# Reading the nanobody interface on a bacterial RelE/StbE toxin

The residue that stands out at this site is a tryptophan, a broad aromatic surface on one of the target's strands with an acidic neighbor close by. The target is the bacterial mRNA interferase RelE/StbE, or possibly one domain of it. Toxins of the RelE family cut messenger RNA and are held in check by a partner antitoxin.

Target sequence: MPFEILYHPDVKLYDLQNIDKKTREKIKNVIEKRLRVAPQHYGKPLRKTLKGYWKLRVGDYRVVFKISGDEIWILGIIHRKDVY

Starting nanobody: EVQLQASGGGLVQAGGSLRLSCAASRSISINARMGWYRQAPGKQRELVASILPGGITFYPDSVKGRFAISRDNAENTVYLQMNSLKPEDTAVYYCNTRTNRGEDFWGQGTQVTVSS

Structure prediction before any mutation:
Amino acid sequence: MPFEILYHPDVKLYDLQNIDKKTREKIKNVIEKRLRVAPQHYGKPLRKTLKGYWKLRVGDYRVVFKISGDEIWILGIIHRKDVY
Amino acid sequence: EVQLQASGGGLVQAGGSLRLSCAASRSISINARMGWYRQAPGKQRELVASILPGGITFYPDSVKGRFAISRDNAENTVYLQMNSLKPEDTAVYYCNTRTNRGEDFWGQGTQVTVSS
């Protein structure tokens, strides 16, 4: 497996707690299926001036992640309506 | 170890503004999530603003459009700008930072009181 997926504790403690179980499973499956093998293909850079930070849309949610060596850190899972 | 010191609270009339500051004792990881929480007497602590690594911010509906979080990495400081304050915003406000490795740091809190 080319990348290890790691979750910021606040994703589990806060972000996922506000998401129904079916949608959580969908989001986690997309993360494991797409980001583990081709994060730069499926993700888009978060900002051109902030290298290493990426976003991925899954339904109405934005997944914010960072690629660091062989690790992918999931840093936030946020509903699009709540992004400011 | 990071120590957080929150300041800027006080008494303000409804409709007024306050700016809270949260100074860190040393550099905060760019991978940390930072936030402001509040707790009124007899209520559970609730999130009022969060800033993710990479600069995305988010807010619950109760403060959206009135509160703005920002961070200054050069000064190791996180701010909460609170506008259009209401009596229901009265609470102790706490800042927090949690790193992706699970290190969790809280400030001591600063009292905000909004009079009608």

Residues are numbered sequentially along each chain, not by an antibody scheme. The tryptophan is W73, and the acid near it is E71. Further along lie H8, P9 and two more acids, D10 and D15. A greasier stretch includes L46, Y53, V64, L75 and I78.

In the starting design, CDR3 covers W73 and E71, R33 in CDR1 reaches the acids D10 and D15, and CDR2 lies over the greasy stretch. Everything here is computed, not measured: the structures are models, and a model's score of the interface stood in for a binding experiment. Each variant is compared with the baseline, meaning the best design up to that point.

## CDR3 over W73, CDR2 and the CDR1 arginine

N100Y on the target: probable impairment, of plain size. In the baseline, the binder's N100 sits in CDR3 against the target's W73. The model could not place the new tyrosine reliably. A bulky, rigid ring may simply fit poorly here. The baseline kept its asparagine.

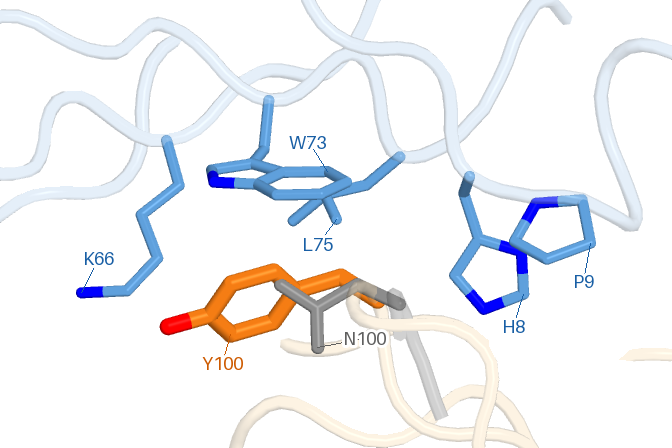
Close-up of N100Y, with the old side chain in gray, the new one in orange and target residues H8, P9, K66, W73 and L75 in blue. Dashes in these pictures mark polar contacts in a single prediction; a bond that most other predictions lack is treated as absent in the text.

Here's my read on I56K: probably a loss in affinity, and a large one. I56, in the binder's CDR2, rests against the target's L46. Lysine swaps a greasy side chain for a charged one, which is likely a poor match for leucine. Its position could not be modelled with confidence, and the swap was dropped.

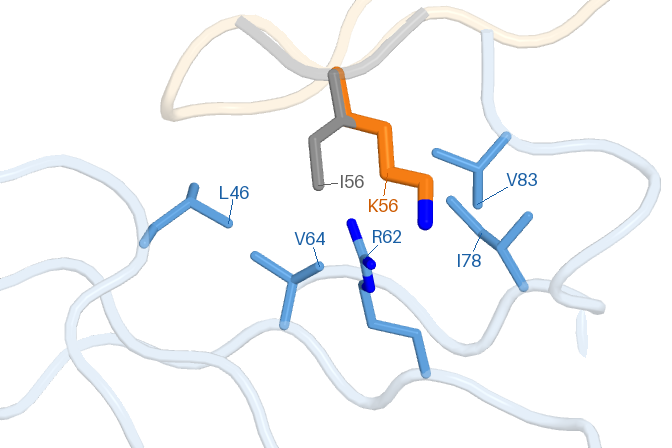
Close-up of I56K laid onto the earlier design's pose, with target residues L46, R62, V64, I78 and V83.

After R33G, the binder is predicted to hold on to the target far more loosely than the baseline does. R33, in CDR1, packs against the target's H8 and D10, forms salt bridges with D10 and D15, and hydrogen-bonds to the backbone of L75. Glycine has no side chain to do any of this, which probably accounts for the drop. The arginine stayed.

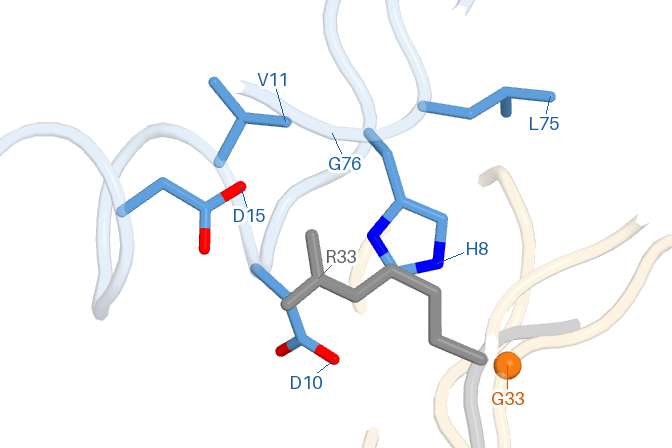
Close-up of R33G laid onto the earlier design's pose, with target residues H8, D10, V11, D15, L75 and G76.

By the model's reckoning, the N100E variant is about as good a binder as the baseline. Glutamate still packs on the target's W73, as asparagine did, and that shared contact may be why little changed. Elsewhere, the binder's D61 no longer came close to the target's like-charged D82, with no clear benefit. N100 remained in the baseline.

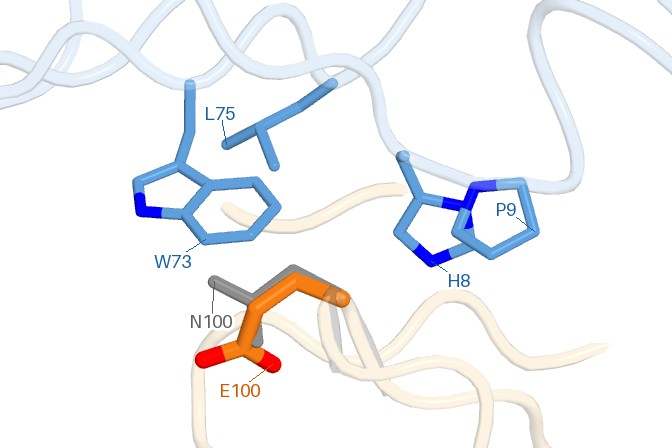
Close-up of N100E, with target residues H8, P9, W73 and L75.

## CDR1 beside Y53, and the H8–D10 corner

If you make N31I in this binder, predicted binding to the target goes down, and by a lot. N31, in CDR1, hydrogen-bonds to the target's Y53. Isoleucine's side chain cannot form hydrogen bonds, which may be part of the cost, though the new residue had no dependable modelled position. The baseline was unchanged.

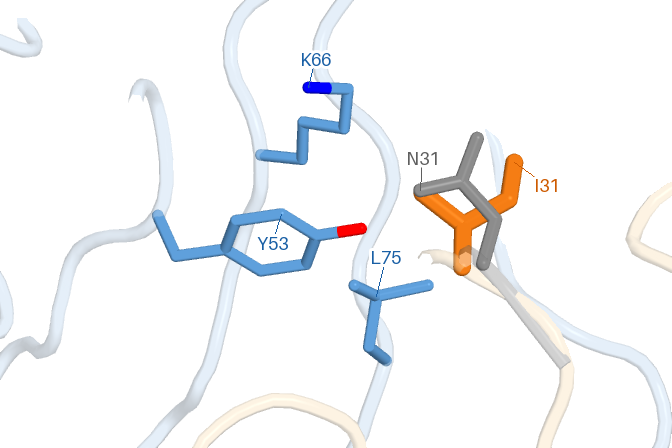
Close-up of N31I, with target residues Y53, K66 and L75.

R33K/T99Y on the target: probable impairment, of plain size. R33 makes the CDR1 contacts with H8, D10, D15 and L75, while T99, in CDR3, only grazes H8 and P9. Lysine keeps the positive charge but has fewer ways to hydrogen-bond than arginine, which may have hurt. Neither new side chain was placed with confidence, and the two swaps cannot be judged apart. Both were set aside.

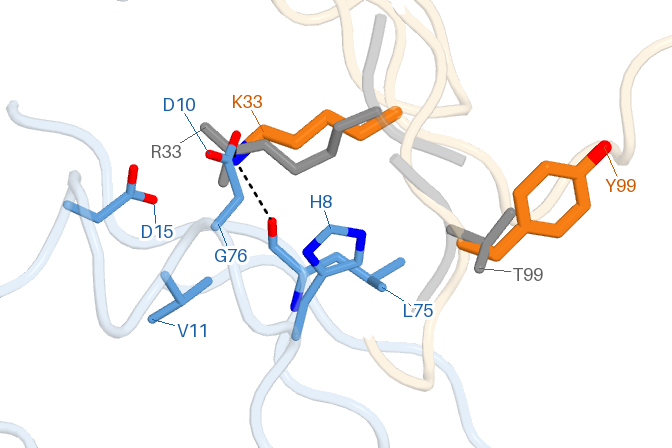
Close-up of R33K/T99Y, with target residues H8, D10, V11, D15, L75 and G76.

Here's my read on R98I: probably a loss in affinity, and a large one. R98, in CDR3, packs on the target's H8, P9 and D10, pairs with D10 in a salt bridge, and hydrogen-bonds to H8 through its own backbone. The likely problem is a greasy side chain placed beside an acid. The model gave no trustworthy position for the isoleucine, and R98 stayed.

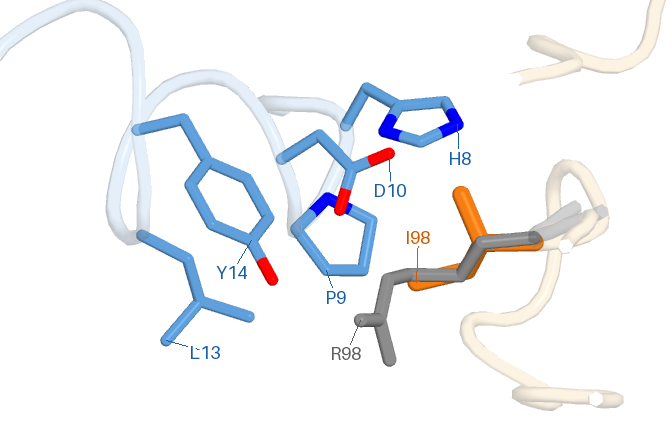
Close-up of R98I laid onto the earlier design's pose, with target residues H8, P9, D10, L13 and Y14.

## The CDR2 edge, with CDR1 and CDR3 alongside

After G54R/T57P, the binder is predicted to hold on to the target far more loosely than the baseline does. Both positions are in CDR2. G54 skims the target's L46, R47, L50 and Y53, while T57 shares a backbone-to-backbone hydrogen bond with Y84. The arginine brings positive charge near the target's R47, a possible source of trouble, but the proline came with it and the loss cannot be divided. Neither residue settled into a reliable pose, and neither was kept.

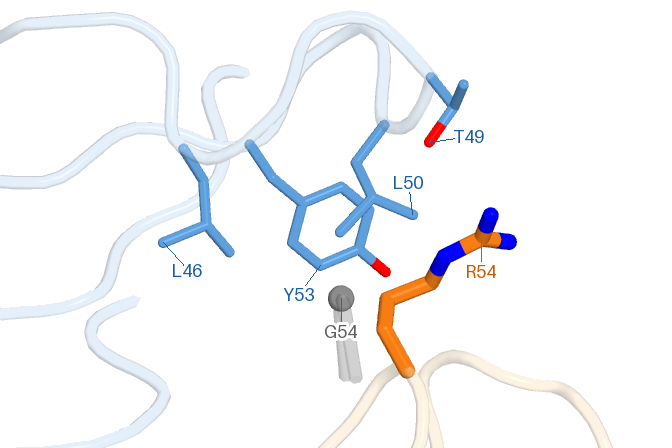
Close-up of G54R, with target residues L46, T49, L50 and Y53.

By the model's reckoning, the Y59F/R101F variant is a weaker binder than the baseline, by a plain margin. Y59, in CDR2, packs on the target's Y84, and R101, in CDR3, forms a salt bridge with E71. Phenylalanine at 101 cannot pair with that acid, which is a plausible cause, but the paired swaps leave it unproven. The new positions were uncertain, and the baseline held.

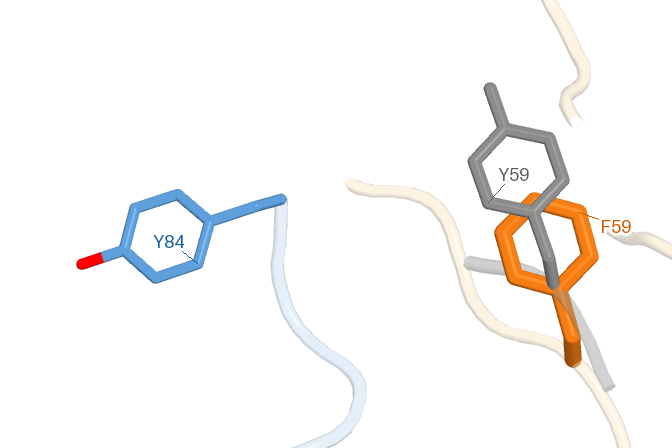
Close-up of Y59F, with target residue Y84.

If you make R98V in this binder, predicted binding to the target goes down, plainly. The starting point is the same CDR3 arginine, with its contacts to the target's H8, P9 and D10. Valine, like isoleucine, is greasy and uncharged, so the same poor match with D10 may apply. It too lacked a confident modelled position, and R98 remained.

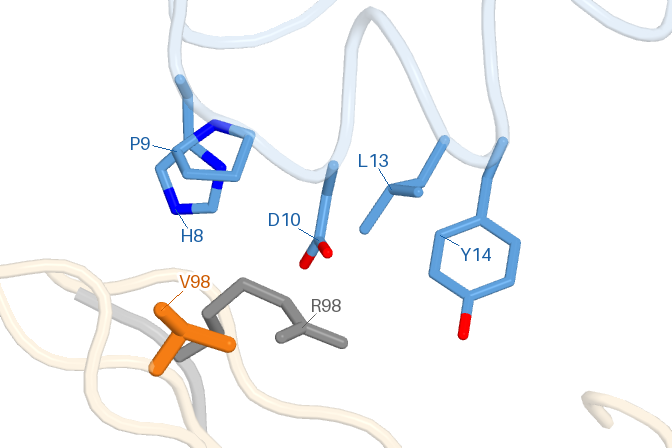
Close-up of R98V laid onto the earlier design's pose, with target residues H8, P9, D10, L13 and Y14.

I30Y/G54Y on the target: probable impairment, of plain size. I30, in CDR1, hydrogen-bonds to the target's Y53 through its backbone, and G54 skims L46, R47, L50 and Y53 from CDR2. A large ring in place of glycine could crowd that surface, but the variant does not separate the two swaps, and neither tyrosine was placed dependably. The baseline stood.

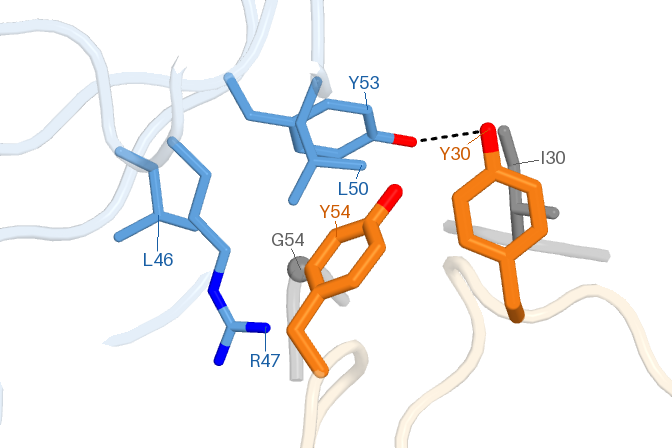
Close-up of I30Y/G54Y, with target residues L46, R47, L50 and Y53.

## CDR2 against I78, and CDR3 along H8 to W73

Here's my read on F58I/T99S: probably a gain in affinity, of plain size. F58, in CDR2, packed on the target's I78 and D82; isoleucine keeps I78 and gives up D82. In CDR3, S99 grazes H8 and P9 just as T99 did. A smaller greasy residue may suit I78 better, but the contacts do not really explain the gain, and the two swaps came together. Both joined the baseline.

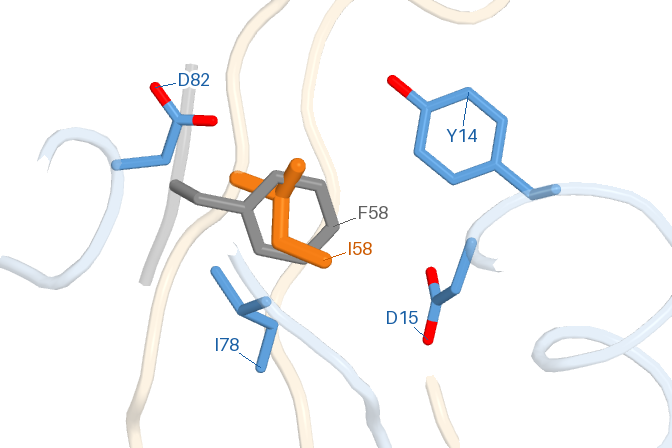
Close-up of F58I, with target residues Y14, D15, I78 and D82.

After R33T/G102R, the binder is predicted to hold on to the target far more loosely than the new baseline does. R33 was still the CDR1 residue bridging D10 and D15, and G102, in CDR3, lightly touched the target's P9. Threonine has no charge to offer those acids, a likely contributor, though the swap at 102 may also have mattered. Neither new side chain had a reliable pose, and both swaps were discarded.

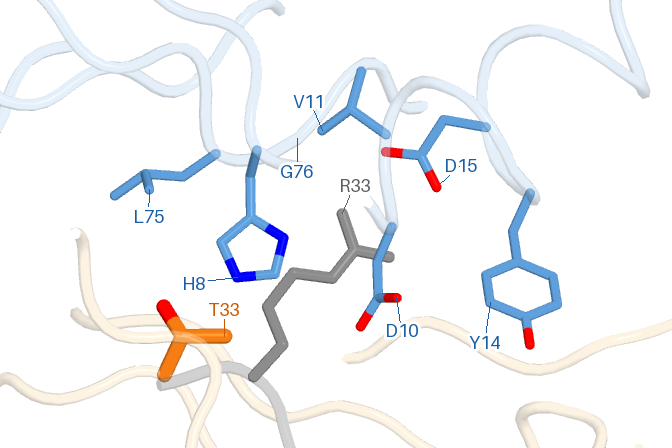
Close-up of R33T, with target residues H8, D10, V11, Y14, D15, L75 and G76.

By the model's reckoning, the R98S variant is a stronger binder than the baseline, by a plain margin. Serine only grazes the target's H8, and the salt bridge from position 98 to D10 is gone. So are R33's salt bridge to D10 and the hydrogen bonds from I30 and N31 to Y53. In exchange, the binder's Y37 packs on and hydrogen-bonds to D10, and L52 packs on V64. A small, polar residue at 98 may leave room for Y37 to reach D10. R98S was carried forward.

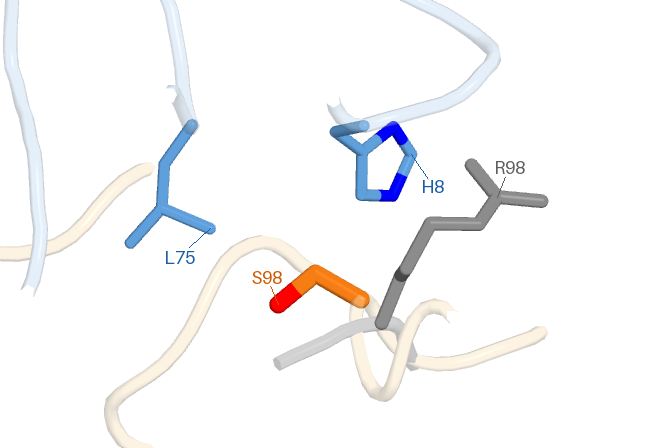
Close-up of R98S, with the old binder laid onto the new pose and target residues H8 and L75.

If you make N100K in this binder, predicted binding to the target goes up, plainly. Where N100 only packed on W73, K100 packs on both W73 and L6 and forms a salt bridge with E71. The binder's A32 also gains contact with W73, and R33 with L75. The opposite charges of lysine and E71 are the likeliest reason for the gain. The lysine entered the baseline.

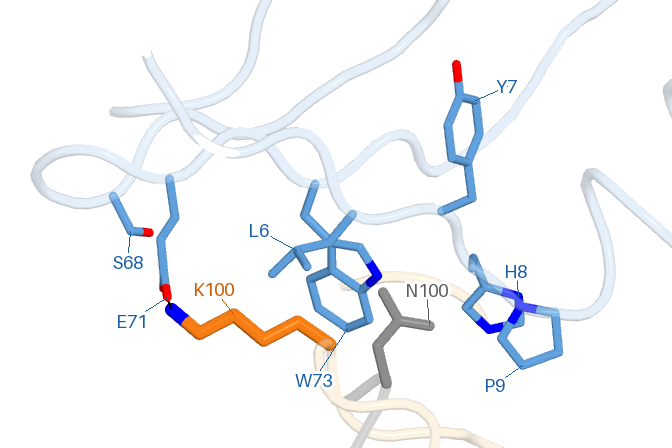
Close-up of N100K, with target residues L6, Y7, H8, P9, S68, E71 and W73.

P53I/D104A on the target: probable impairment, and a large one. P53, in the binder's CDR2, packed on the target's Y53, V64 and L75; isoleucine touches L50 and Y53 instead. D104, in CDR3, had no steady target contact before or after its change to alanine. Contacts from A32 to W73, R33 to L75 and L52 to I78 also disappeared. The shifted packing probably contributed, but the swaps were not tested separately. The baseline kept P53 and D104.

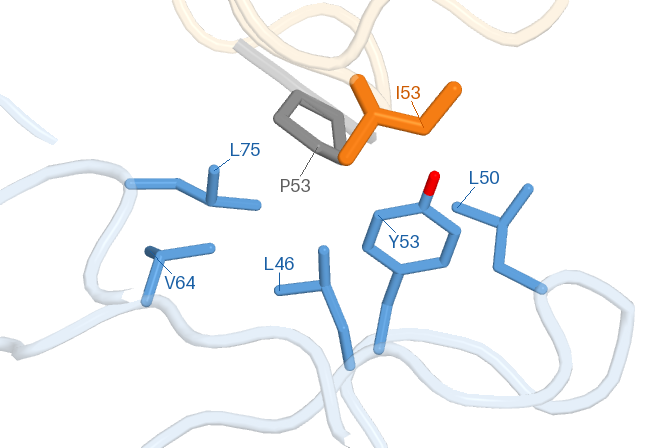
Close-up of P53I, with target residues L46, L50, Y53, V64 and L75.

The best design overall therefore carries F58I, R98S, T99S and N100K. It is predicted to bind far more strongly than the starting nanobody.

Final nanobody: EVQLQASGGGLVQAGGSLRLSCAASRSISINARMGWYRQAPGKQRELVASILPGGITIYPDSVKGRFAISRDNAENTVYLQMNSLKPEDTAVYYCNTSSKRGEDFWGQGTQVTVSS

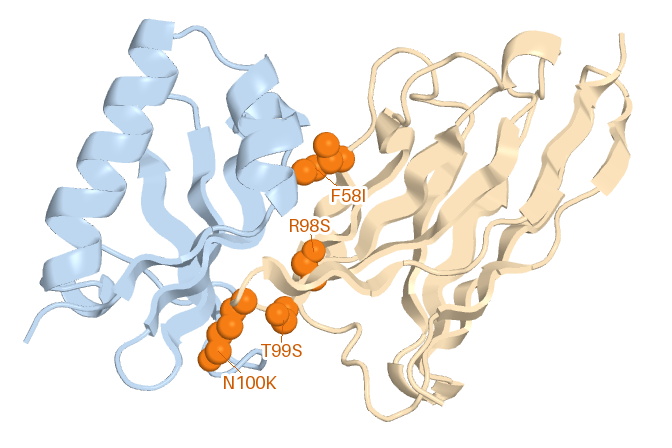
The whole final complex, with the target in pale blue, the binder in pale orange and the side chains that differ from the start as orange spheres.

## What this target wants from a binder

The predictions favor a positive, flexible side chain at binder position 100, where lysine can lie along W73 and L6 and pair with E71. Glutamate there was no better than asparagine, and tyrosine was worse. R101 adds salt bridges to E4 and E71 in the final model; its replacement by phenylalanine coincided with a loss, but alongside another swap.

At position 33, the predictions favor arginine. It packs on H8, D10 and L75, pairs with D15 and hydrogen-bonds to the L75 backbone. Glycine alone was far worse, and lysine and threonine fell short in paired variants.

Near H8 and D10, position 98 seems to want something small and polar. Serine did better than arginine, while isoleucine and valine did worse, though those two were tried in an earlier baseline. In the final model, Y37 takes up the contact with D10.

CDR2 should stay greasy and compact: L52, P53, I56 and I58 cover Y53, V64, L75, I78 and V83. A charge at 56 looks costly. Changes at 53 and 54 also look risky, though they were tried only in pairs. N31 is worth keeping, since isoleucine was far worse there, even though its hydrogen bond to Y53 was later lost without harm to the predicted binding.